Mutating a minibinder against 6-carboxy-5,6,7,8-tetrahydropterin synthase

The target, 6-carboxy-5,6,7,8-tetrahydropterin synthase from an unclassified Sphingomonas (possibly one domain of it): MRTLTGVGGIFCPAHRDLESRALHGHSWEVTAWFAGRPNAAHRQEQLAAILRRLDHTELGVELSWGEDIAQRIAERFNDSMCVQVDVSRPLERIYARWER

The starting minibinder, 94 residues long: SNEEIKKEKKEAIEQVIKNLISILTSIITLIIEILKGGPKSDKAKEALEELKDDVKNAVGQTQDYINMLKDKDPDFAKKLTSIQSIFKILQALV

Backbone model:
């Protein structure tokens, strides 16, 4: 039994729907979980940076599966203490998880 | 337990290796972008910011393992501190 540290953020990609130019669409709630009691503030800063870059790089459209988003976030952490990433769209009741 | 400490030390080494690979990859990307569009191009600036983040992450992630292991295996934690000093030197250079 181990204790985990969780940090959260929101990933709200802009859709490239040719009929819609609005940013209203899908917001993903993200939680990353870490073993080993790492610095939570640092991990929160990392998550914010990861989500910001995903918006810029991917434009948020090409990651249509929550499982792929969770995996990409875990890969971007590049952190052996990261044991789980949860992403969800609560309005749609969709939940996805990456586990190490 | 001795098995738990062995696993934590292995994880620490794996993390150092991950950080080194990420830093090297970012350096290579930066060099490529400088050659393609010059050092002031948008892509070169993005690659530099990625390198800065990689080095900052290496310092912080190494610190977390130092904190985890300093009371369990002080000699190993001292070795991690020496490795972290290299990352801190890189951080000062970028």
């Amino acid at each position: 039994m181990r204790t985990l540290t969780g940090v959260g953020g929101i990933f709200c990609p802009a859709h490239r729907d040719l009929e819609s130019r609005a940013l209203h669409g899908h917001s993903w709630e993200v939680t990353a979980w870490f073993a080993g009691r790492p610095n939570a503030a640092h991990r929160q800063e990392q998550l914010a940076a990861i989500l910001r870059r995903l918006d810029h790089t991917e434009l948020g459209v090409e990651l249509s599966w929550g499982e792929d988003i969770a995996q990409r976030i875990a890969e971007r952490f590049n952190d052996s203490m990261c044991v789980q990433v949860d992403v969800s769209r609560p309005l749609e009741r969709i939940y996805a998880r990456w586990e190490r | 337990s001795n098995e738990e400490i062995k696993k934590e030390k292995k994880e620490a080494i794996e993390q150092v290796i991950k950080n080194l690979i990420s830093i090297l990859t970012s350096i290579i990307t930066l060099i490529i972008e400088i050659l393609k569009g010059g050092p002031k191009s948008d892509k070169a600036k993005e690659a530099l910011e990625e390198l800065k983040d990689d080095v900052k992450n290496a310092v912080g992630q190494t610190q977390d393992y130092i904190n985890m292991l300093k009371d369990k295996d002080p000699d190993f934690a001292k070795k991690l501190t020496s490795i972290q000093s290299i990352f801190k030197i890189l951080q000062a250079l970028v």

The site on the target comprised a helical stretch from His42 to Arg53 and two loops, around Gly36 to Asn39 and Asn78 to Met81. The binder's first helix met the latter loop through Gln15 and Lys18. Its second helix made the remaining contacts, with salt bridges from Glu50, Asp53 and Lys56, then a mixture of polar and packing interactions from Asn57, Gln61, Asp64, Tyr65 and Met68.

All structures and outcomes here were computed rather than measured, so real binding could differ. Each mutant was made from, and compared with, the incumbent, meaning the best design up to that point.

The first mutant had tyrosine in place of Met68, on the binder's second helix, and predicted binding was weaker. Both side chains rested against the target's Gly36, so the ring found no new partner. The contacts did not explain the decline, and methionine stayed.

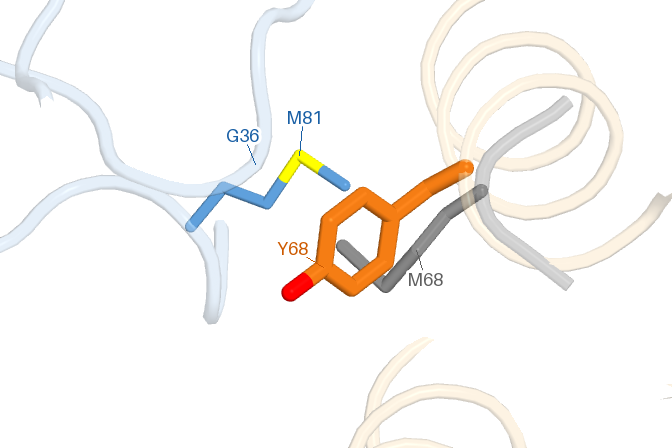
Tyrosine (orange) in place of the binder's Met68 (gray), with the target's Gly36 and Met81 in blue. Here and below, any dashes link polar atoms that lie close in one sampled model; the text follows the consensus of the predictions, so the two can differ.

Isoleucine in place of Glu49, together with tryptophan in place of Glu50, left predicted binding about the same. Position 49 only grazed the target's Arg53 either way. Glu50 had formed salt bridges with the target's Arg53 and Arg76, whereas tryptophan lay against Arg53. Either that packing compensated or the bridges had been worth little. Neither mutation was kept.

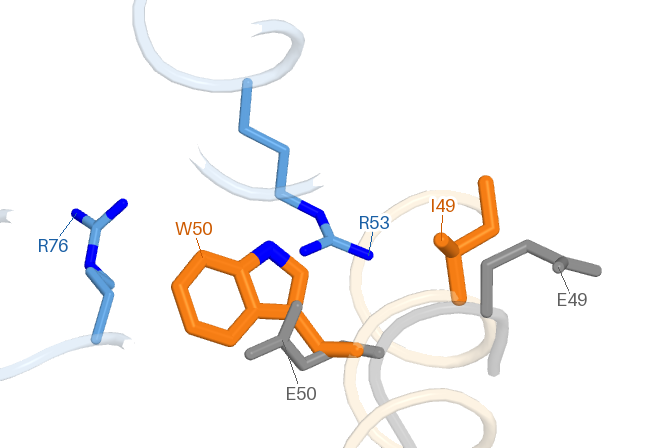
Tryptophan in place of Glu50 and isoleucine in place of Glu49, with the target's Arg53 and Arg76.

With threonine in place of Gly60 and serine in place of Tyr65, predicted binding was reduced. Threonine gained packing against the target's His42, but serine lost tyrosine's hydrogen bond to the target's Ser80 and hardly reached Met81. Removing the ring was a plausible cause, though the mutations were not separated. The incumbent stood.

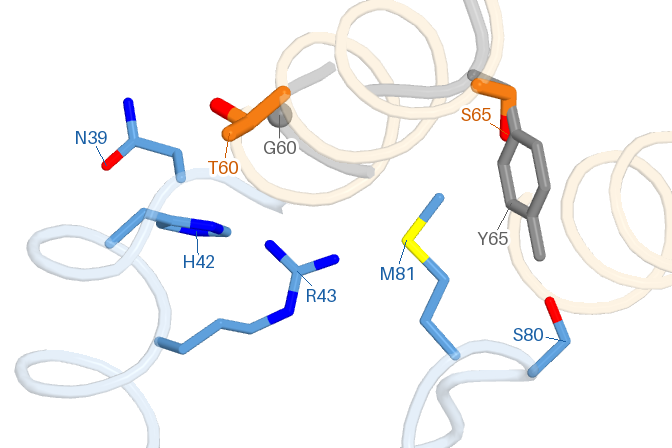
Serine in place of Tyr65 and threonine in place of Gly60, with the target's His42, Ser80 and Met81.

Next came alanine in place of Lys6 and asparagine in place of Gln15, both on the first helix, and predicted binding was stronger. Position 6 had no lasting contact with the target. Gln15 had hydrogen bonded to the target's Ser80 and the backbone of Asn78 and Ser80, while the shorter asparagine bonded to Asp79. Among other shifts, the binder's Glu11 settled against Ser80 and its Gln61 gained contacts with the target's Arg43 and Gln46. Neither mutation could be credited alone, and both entered the incumbent.

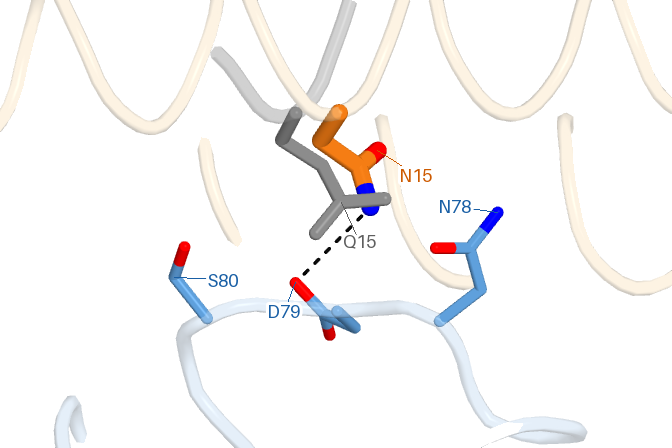
Asparagine in place of Gln15, with the target's Asn78, Asp79 and Ser80.

Tryptophan in place of Tyr65 improved predicted binding. By now the tyrosine hydrogen bonded to the target's Asp79 and leaned on Met81, and tryptophan did both too. The partners alone therefore gave no explanation, but the larger indole may have covered the methionine better while still offering a donor to the carboxylate. Trp65 was carried forward.

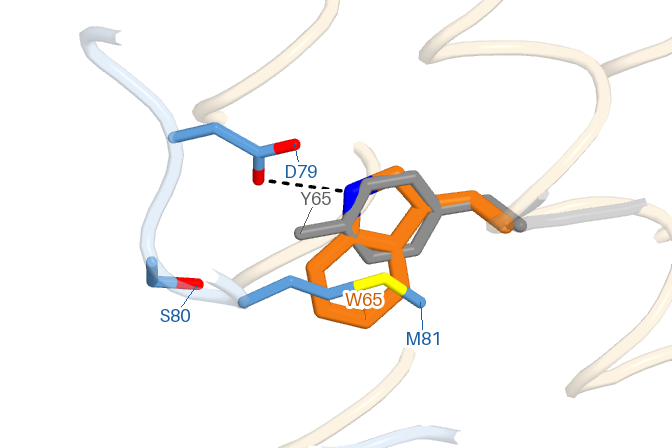
Tryptophan in place of Tyr65, with the target's Asp79, Ser80 and Met81.

A mutant with aspartate in place of Gln61 and proline in place of Ser82 had stronger predicted binding. Aspartate retained a hydrogen bond to the target's Gln46, added side-chain and backbone hydrogen bonds with His42, and turned packing against Arg43 into a salt bridge, although it brought a negative charge near Asp79. Position 82, on the binder's third helix, had no stable target contact. The richer polar network was the likelier cause, but it was not isolated. Both mutations were kept.

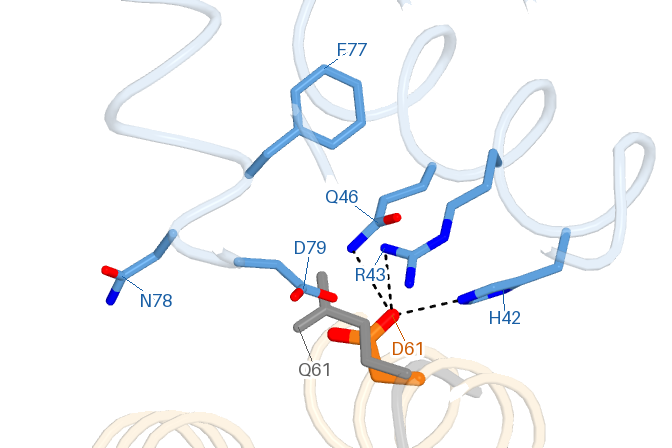
Aspartate in place of Gln61, with the target's His42, Arg43, Gln46 and Asp79.

Tyrosine in place of Gly60, combined with leucine in place of Trp65, made predicted binding far weaker. The binder could no longer be placed reliably, leaving no new contacts to interpret. Tyrosine may have crowded the target's His42, and leucine could not have supplied tryptophan's hydrogen bond to the target's Asp79. The pair was dropped.

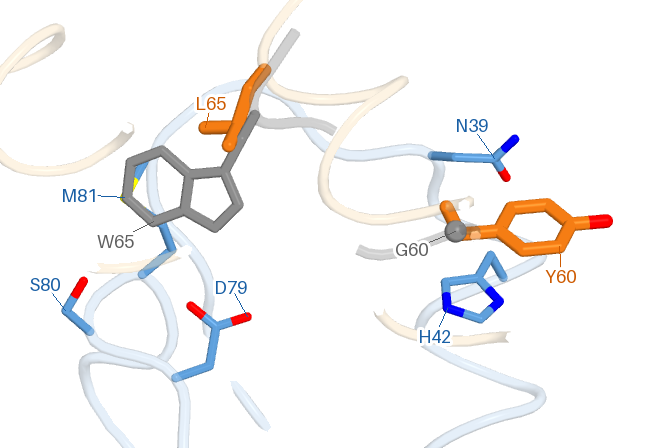
Leucine in place of Trp65 and tyrosine in place of Gly60, with the target's His42, Asp79 and Met81.

Predicted binding was essentially unchanged with asparagine in place of Lys56. The salt bridge to the target's Glu45 disappeared, and asparagine merely brushed His42. Surface salt bridges often contribute little because water competes for both charges, which may have applied here. Lysine stayed.

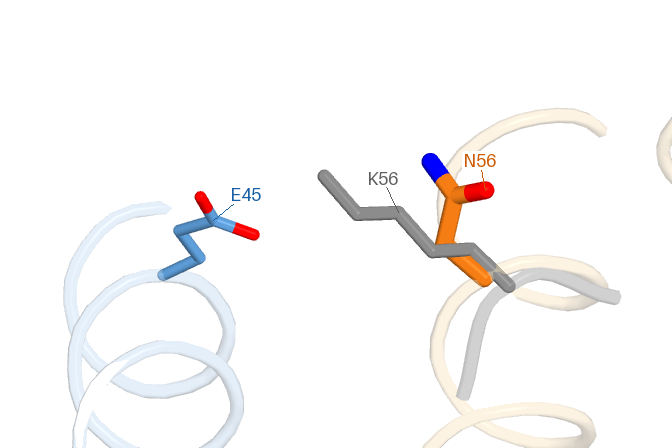
Asparagine in place of Lys56, with the target's Glu45.

Tyrosine in place of Lys18 made no appreciable difference to predicted binding. Lysine had both packed against and hydrogen bonded to the target's Asn78. Tyrosine preserved only the packing, suggesting that the bond was dispensable. The mutation was not adopted.

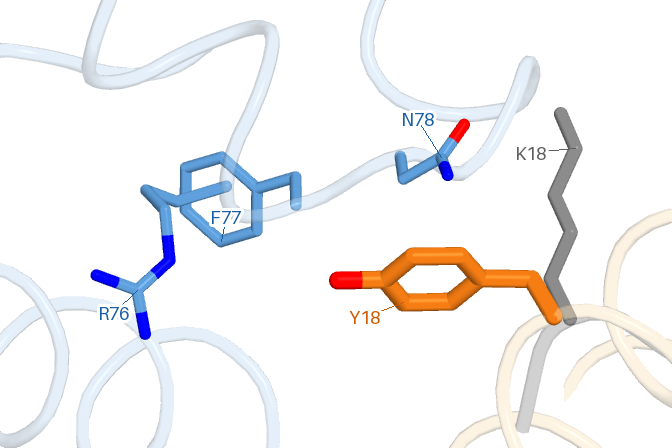
Tyrosine in place of Lys18, with the target's Arg76, Phe77 and Asn78.

With histidine in place of Lys18, predicted binding again held level. Histidine reproduced both kinds of contact with the target's Asn78. The position seemed able to accept quite different side chains that reached this residue, and the incumbent kept its lysine.

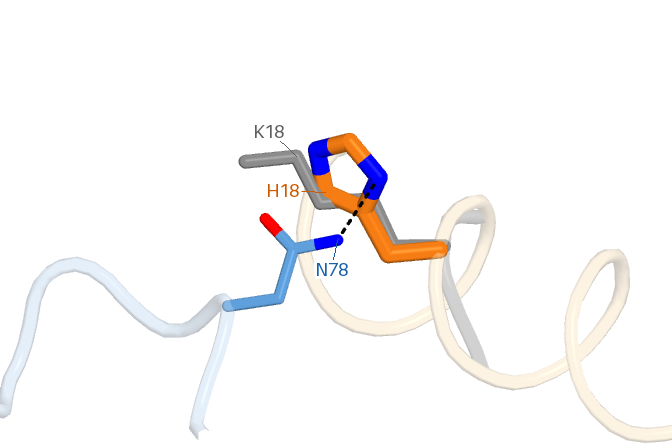
Histidine in place of Lys18, with the target's Asn78.

Threonine in place of Lys56 and glycine in place of Asp64 sharply reduced predicted binding, and no dependable arrangement of the complex emerged. Asp64 had nestled against the target's Pro38 and Met81, hydrogen bonded to the backbone of Asn39 and formed a salt bridge with Arg43. Glycine has no side chain for those jobs and tends to loosen helices. Since position 56 had already tolerated losing its charge, suspicion fell mainly on position 64. Both mutations were discarded.

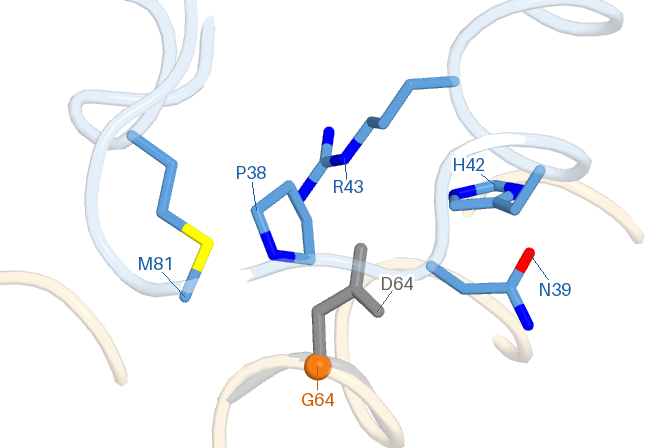
Glycine in place of Asp64, laid onto the incumbent's pose, with the target's Pro38, Asn39, Arg43 and Met81.

For valine in place of Asn57 with proline in place of Asp61, predicted binding was much weaker. Valine sat against the target's Gln46 as asparagine had. Proline still touched the target's Arg43 but gave up the salt bridge and position 61's hydrogen bonds to His42 and Gln46. Lacking a backbone NH, it may also have distorted the second helix. The incumbent remained.

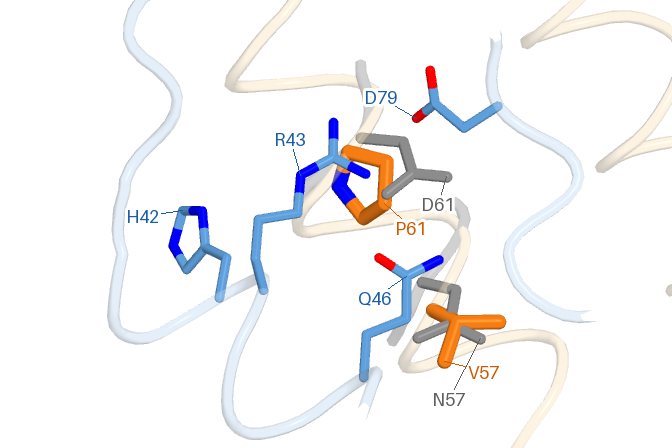
Proline in place of Asp61 and valine in place of Asn57, with the target's His42, Arg43 and Gln46.

Asparagine in place of Asp61 and valine in place of Thr62 left predicted binding roughly where it was. Asparagine kept the bonds to the target's His42, hydrogen bonded to Arg43 and packed against Asp79, though the Gln46 bond was lost. Position 62 made no consistent contact. Relief of the repulsion from Asp79 may have offset the missing salt bridge. Neither mutation was retained.

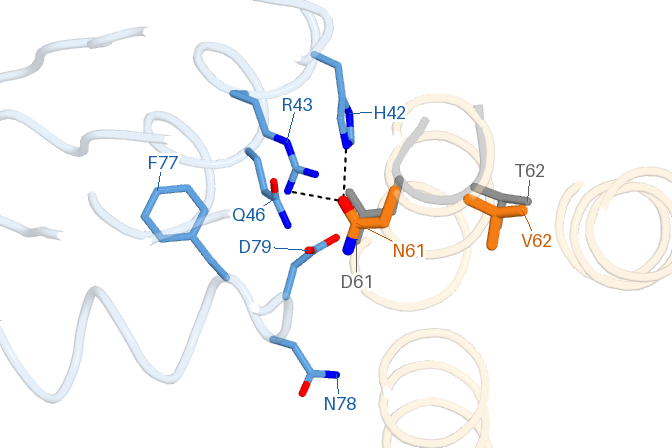
Asparagine in place of Asp61 and valine in place of Thr62, with the target's His42, Arg43, Gln46 and Asp79.

Proline in place of Asp61, this time alone, greatly reduced predicted binding. Aspartate's polar network again gave way to simple packing against the target's Arg43, and a new backbone hydrogen bond from the binder's Gly60 to the target's His42 did not rescue it. Proline was thus sufficient for a large loss without the valine at 57, and it was rejected.

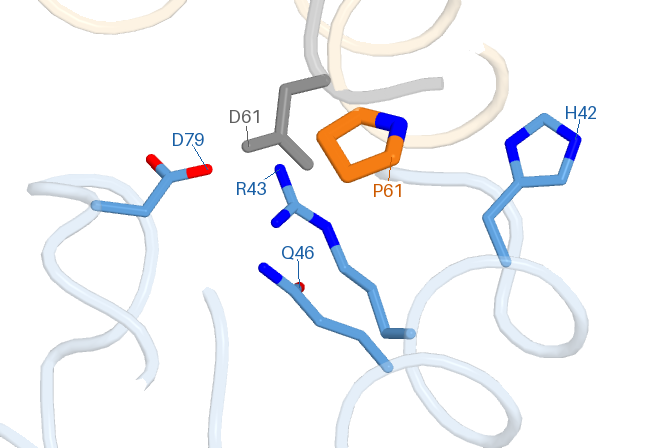
Proline in place of Asp61, with the target's His42, Arg43, Gln46 and Asp79.

With glutamine in place of Glu11 and arginine in place of Lys56, predicted binding scarcely moved. Glutamine stayed against the target's Ser80 but lost the hydrogen bond to it. Arginine maintained the salt bridge to the target's Glu45 and added packing there, while coming near the similarly charged Arg52. These effects may have been small or may have cancelled, and the incumbent stood.

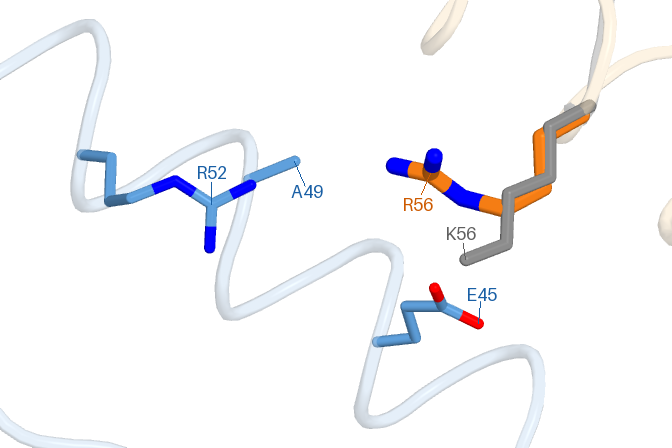
Arginine in place of Lys56, with the target's Glu45, Ala49 and Arg52.

Isoleucine in place of Asp64 gave far weaker predicted binding, with no trustworthy placement of the binder. A hydrophobic side chain might seem suited to the target's Pro38 and Met81, but it could neither bond to the Asn39 backbone nor pair with Arg43. This single mutation suggested that aspartate's polar contacts, or its compact shape, mattered greatly. Asp64 stayed.

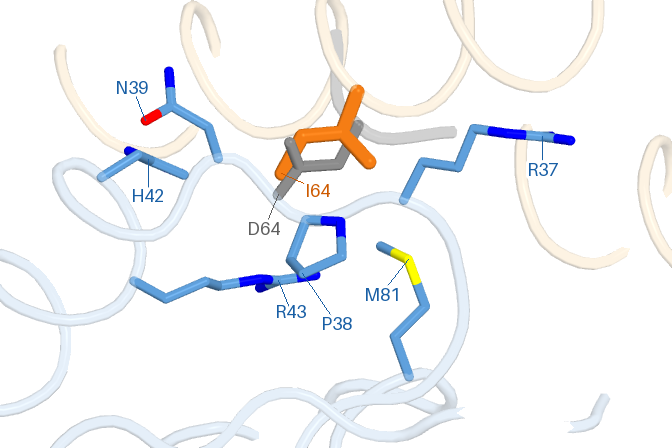
Isoleucine in place of Asp64, with the target's Pro38, Asn39, Arg43 and Met81.

Another mutant combined tyrosine in place of Lys18 with leucine in place of Asp64, and predicted binding fell steeply. The modelled complex was again too uncertain to read. Tyrosine at 18 had been neutral alone, which pointed to the leucine. Because leucine favors helices, lost polar contacts seemed a better explanation at position 64 than helix stability. Neither mutation was kept.

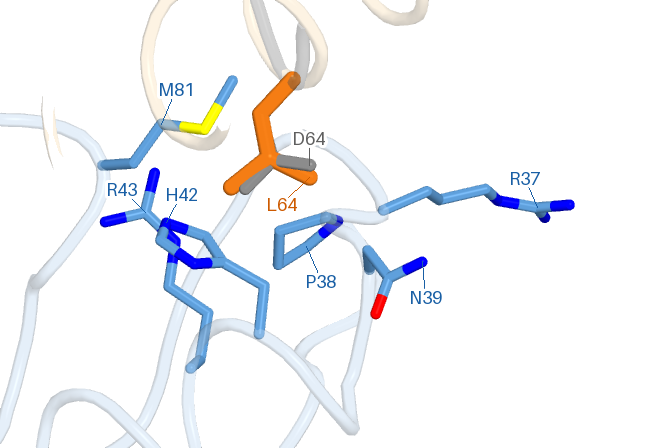
Leucine in place of Asp64, laid onto the incumbent's pose, with the target's Pro38, Asn39, Arg43 and Met81.

Asparagine in place of both Gly60 and Asp61 left predicted binding about unchanged. Asn60 lay against the target's His42, and Asn61 hydrogen bonded to the target's His42, Arg43 and Asp79. Position 60 apparently had room for a modest side chain, and a neutral amide again served at 61. The incumbent was retained.

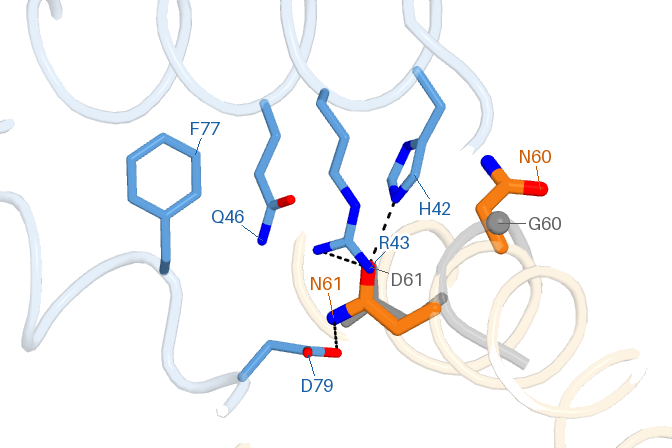
Asparagine in place of both Asp61 and Gly60, with the target's His42, Arg43, Gln46 and Asp79.

Glutamine in place of Asn15 restored the starting residue, and predicted binding was much the same. Glutamine exchanged the hydrogen bond to the target's Asp79 for packing there and a bond to the Asn78 backbone, while the binder's Glu11, Lys18 and Trp65 lost hydrogen bonds. Either amide sufficed in this background, which cautioned against attributing the earlier gain to Asn15 alone. Asparagine stayed.

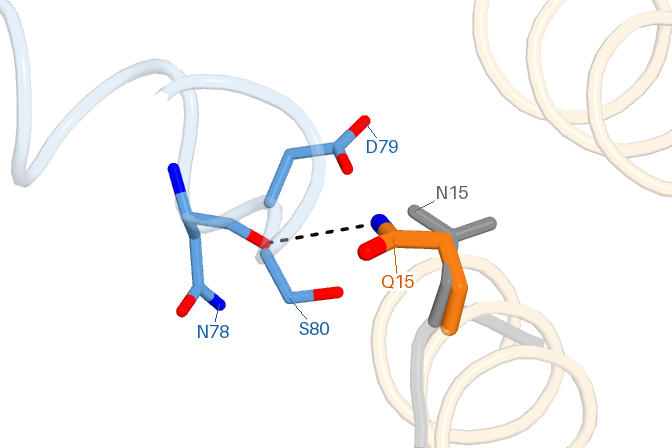
Glutamine in place of Asn15, with the target's Asn78, Asp79 and Ser80.

The best design overall carried Ala6, Asn15, Asp61, Trp65 and Pro82. Its predicted binding was far stronger than that of the starting design, and its interface was modelled with confidence.

The final sequence: SNEEIAKEKKEAIENVIKNLISILTSIITLIIEILKGGPKSDKAKEALEELKDDVKNAVGDTQDWINMLKDKDPDFAKKLTPIQSIFKILQALV

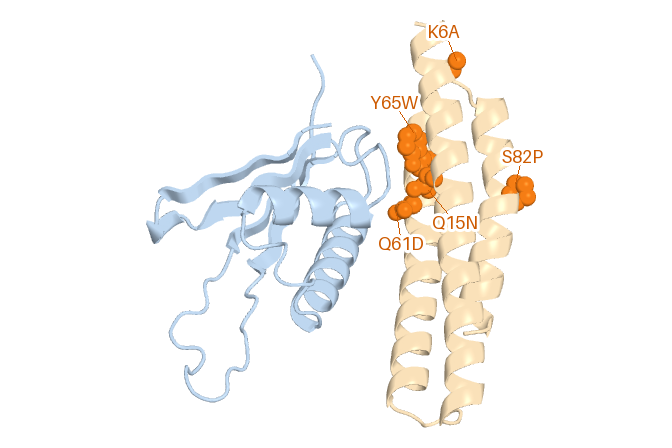
The final complex, with the target in pale blue, the binder in pale orange and side chains that differ from the start as orange spheres.

For this target, the predictions favored an interface carried by binder positions 61, 64 and 65. At 64 they favored aspartate, pairing with the target's Arg43 and bonding to the Asn39 backbone beside Pro38 and Met81. At 61 they favored a short polar side chain, aspartate or asparagine, that engaged the target's His42 and Arg43. At 65 they favored a large aromatic with a hydrogen bond donor, tryptophan over tyrosine, spanning the target's Asp79 and Met81. Methionine was preferred to tyrosine at binder position 68, while positions 11, 15, 18, 49, 50 and 56 tolerated the alternatives tried.

The predictions argued most clearly against proline at 61 and hydrophobic replacements at 64. Glycine at 64, serine or leucine at 65 and a bulky ring at 60 also looked worth avoiding, although each was seen only alongside another mutation.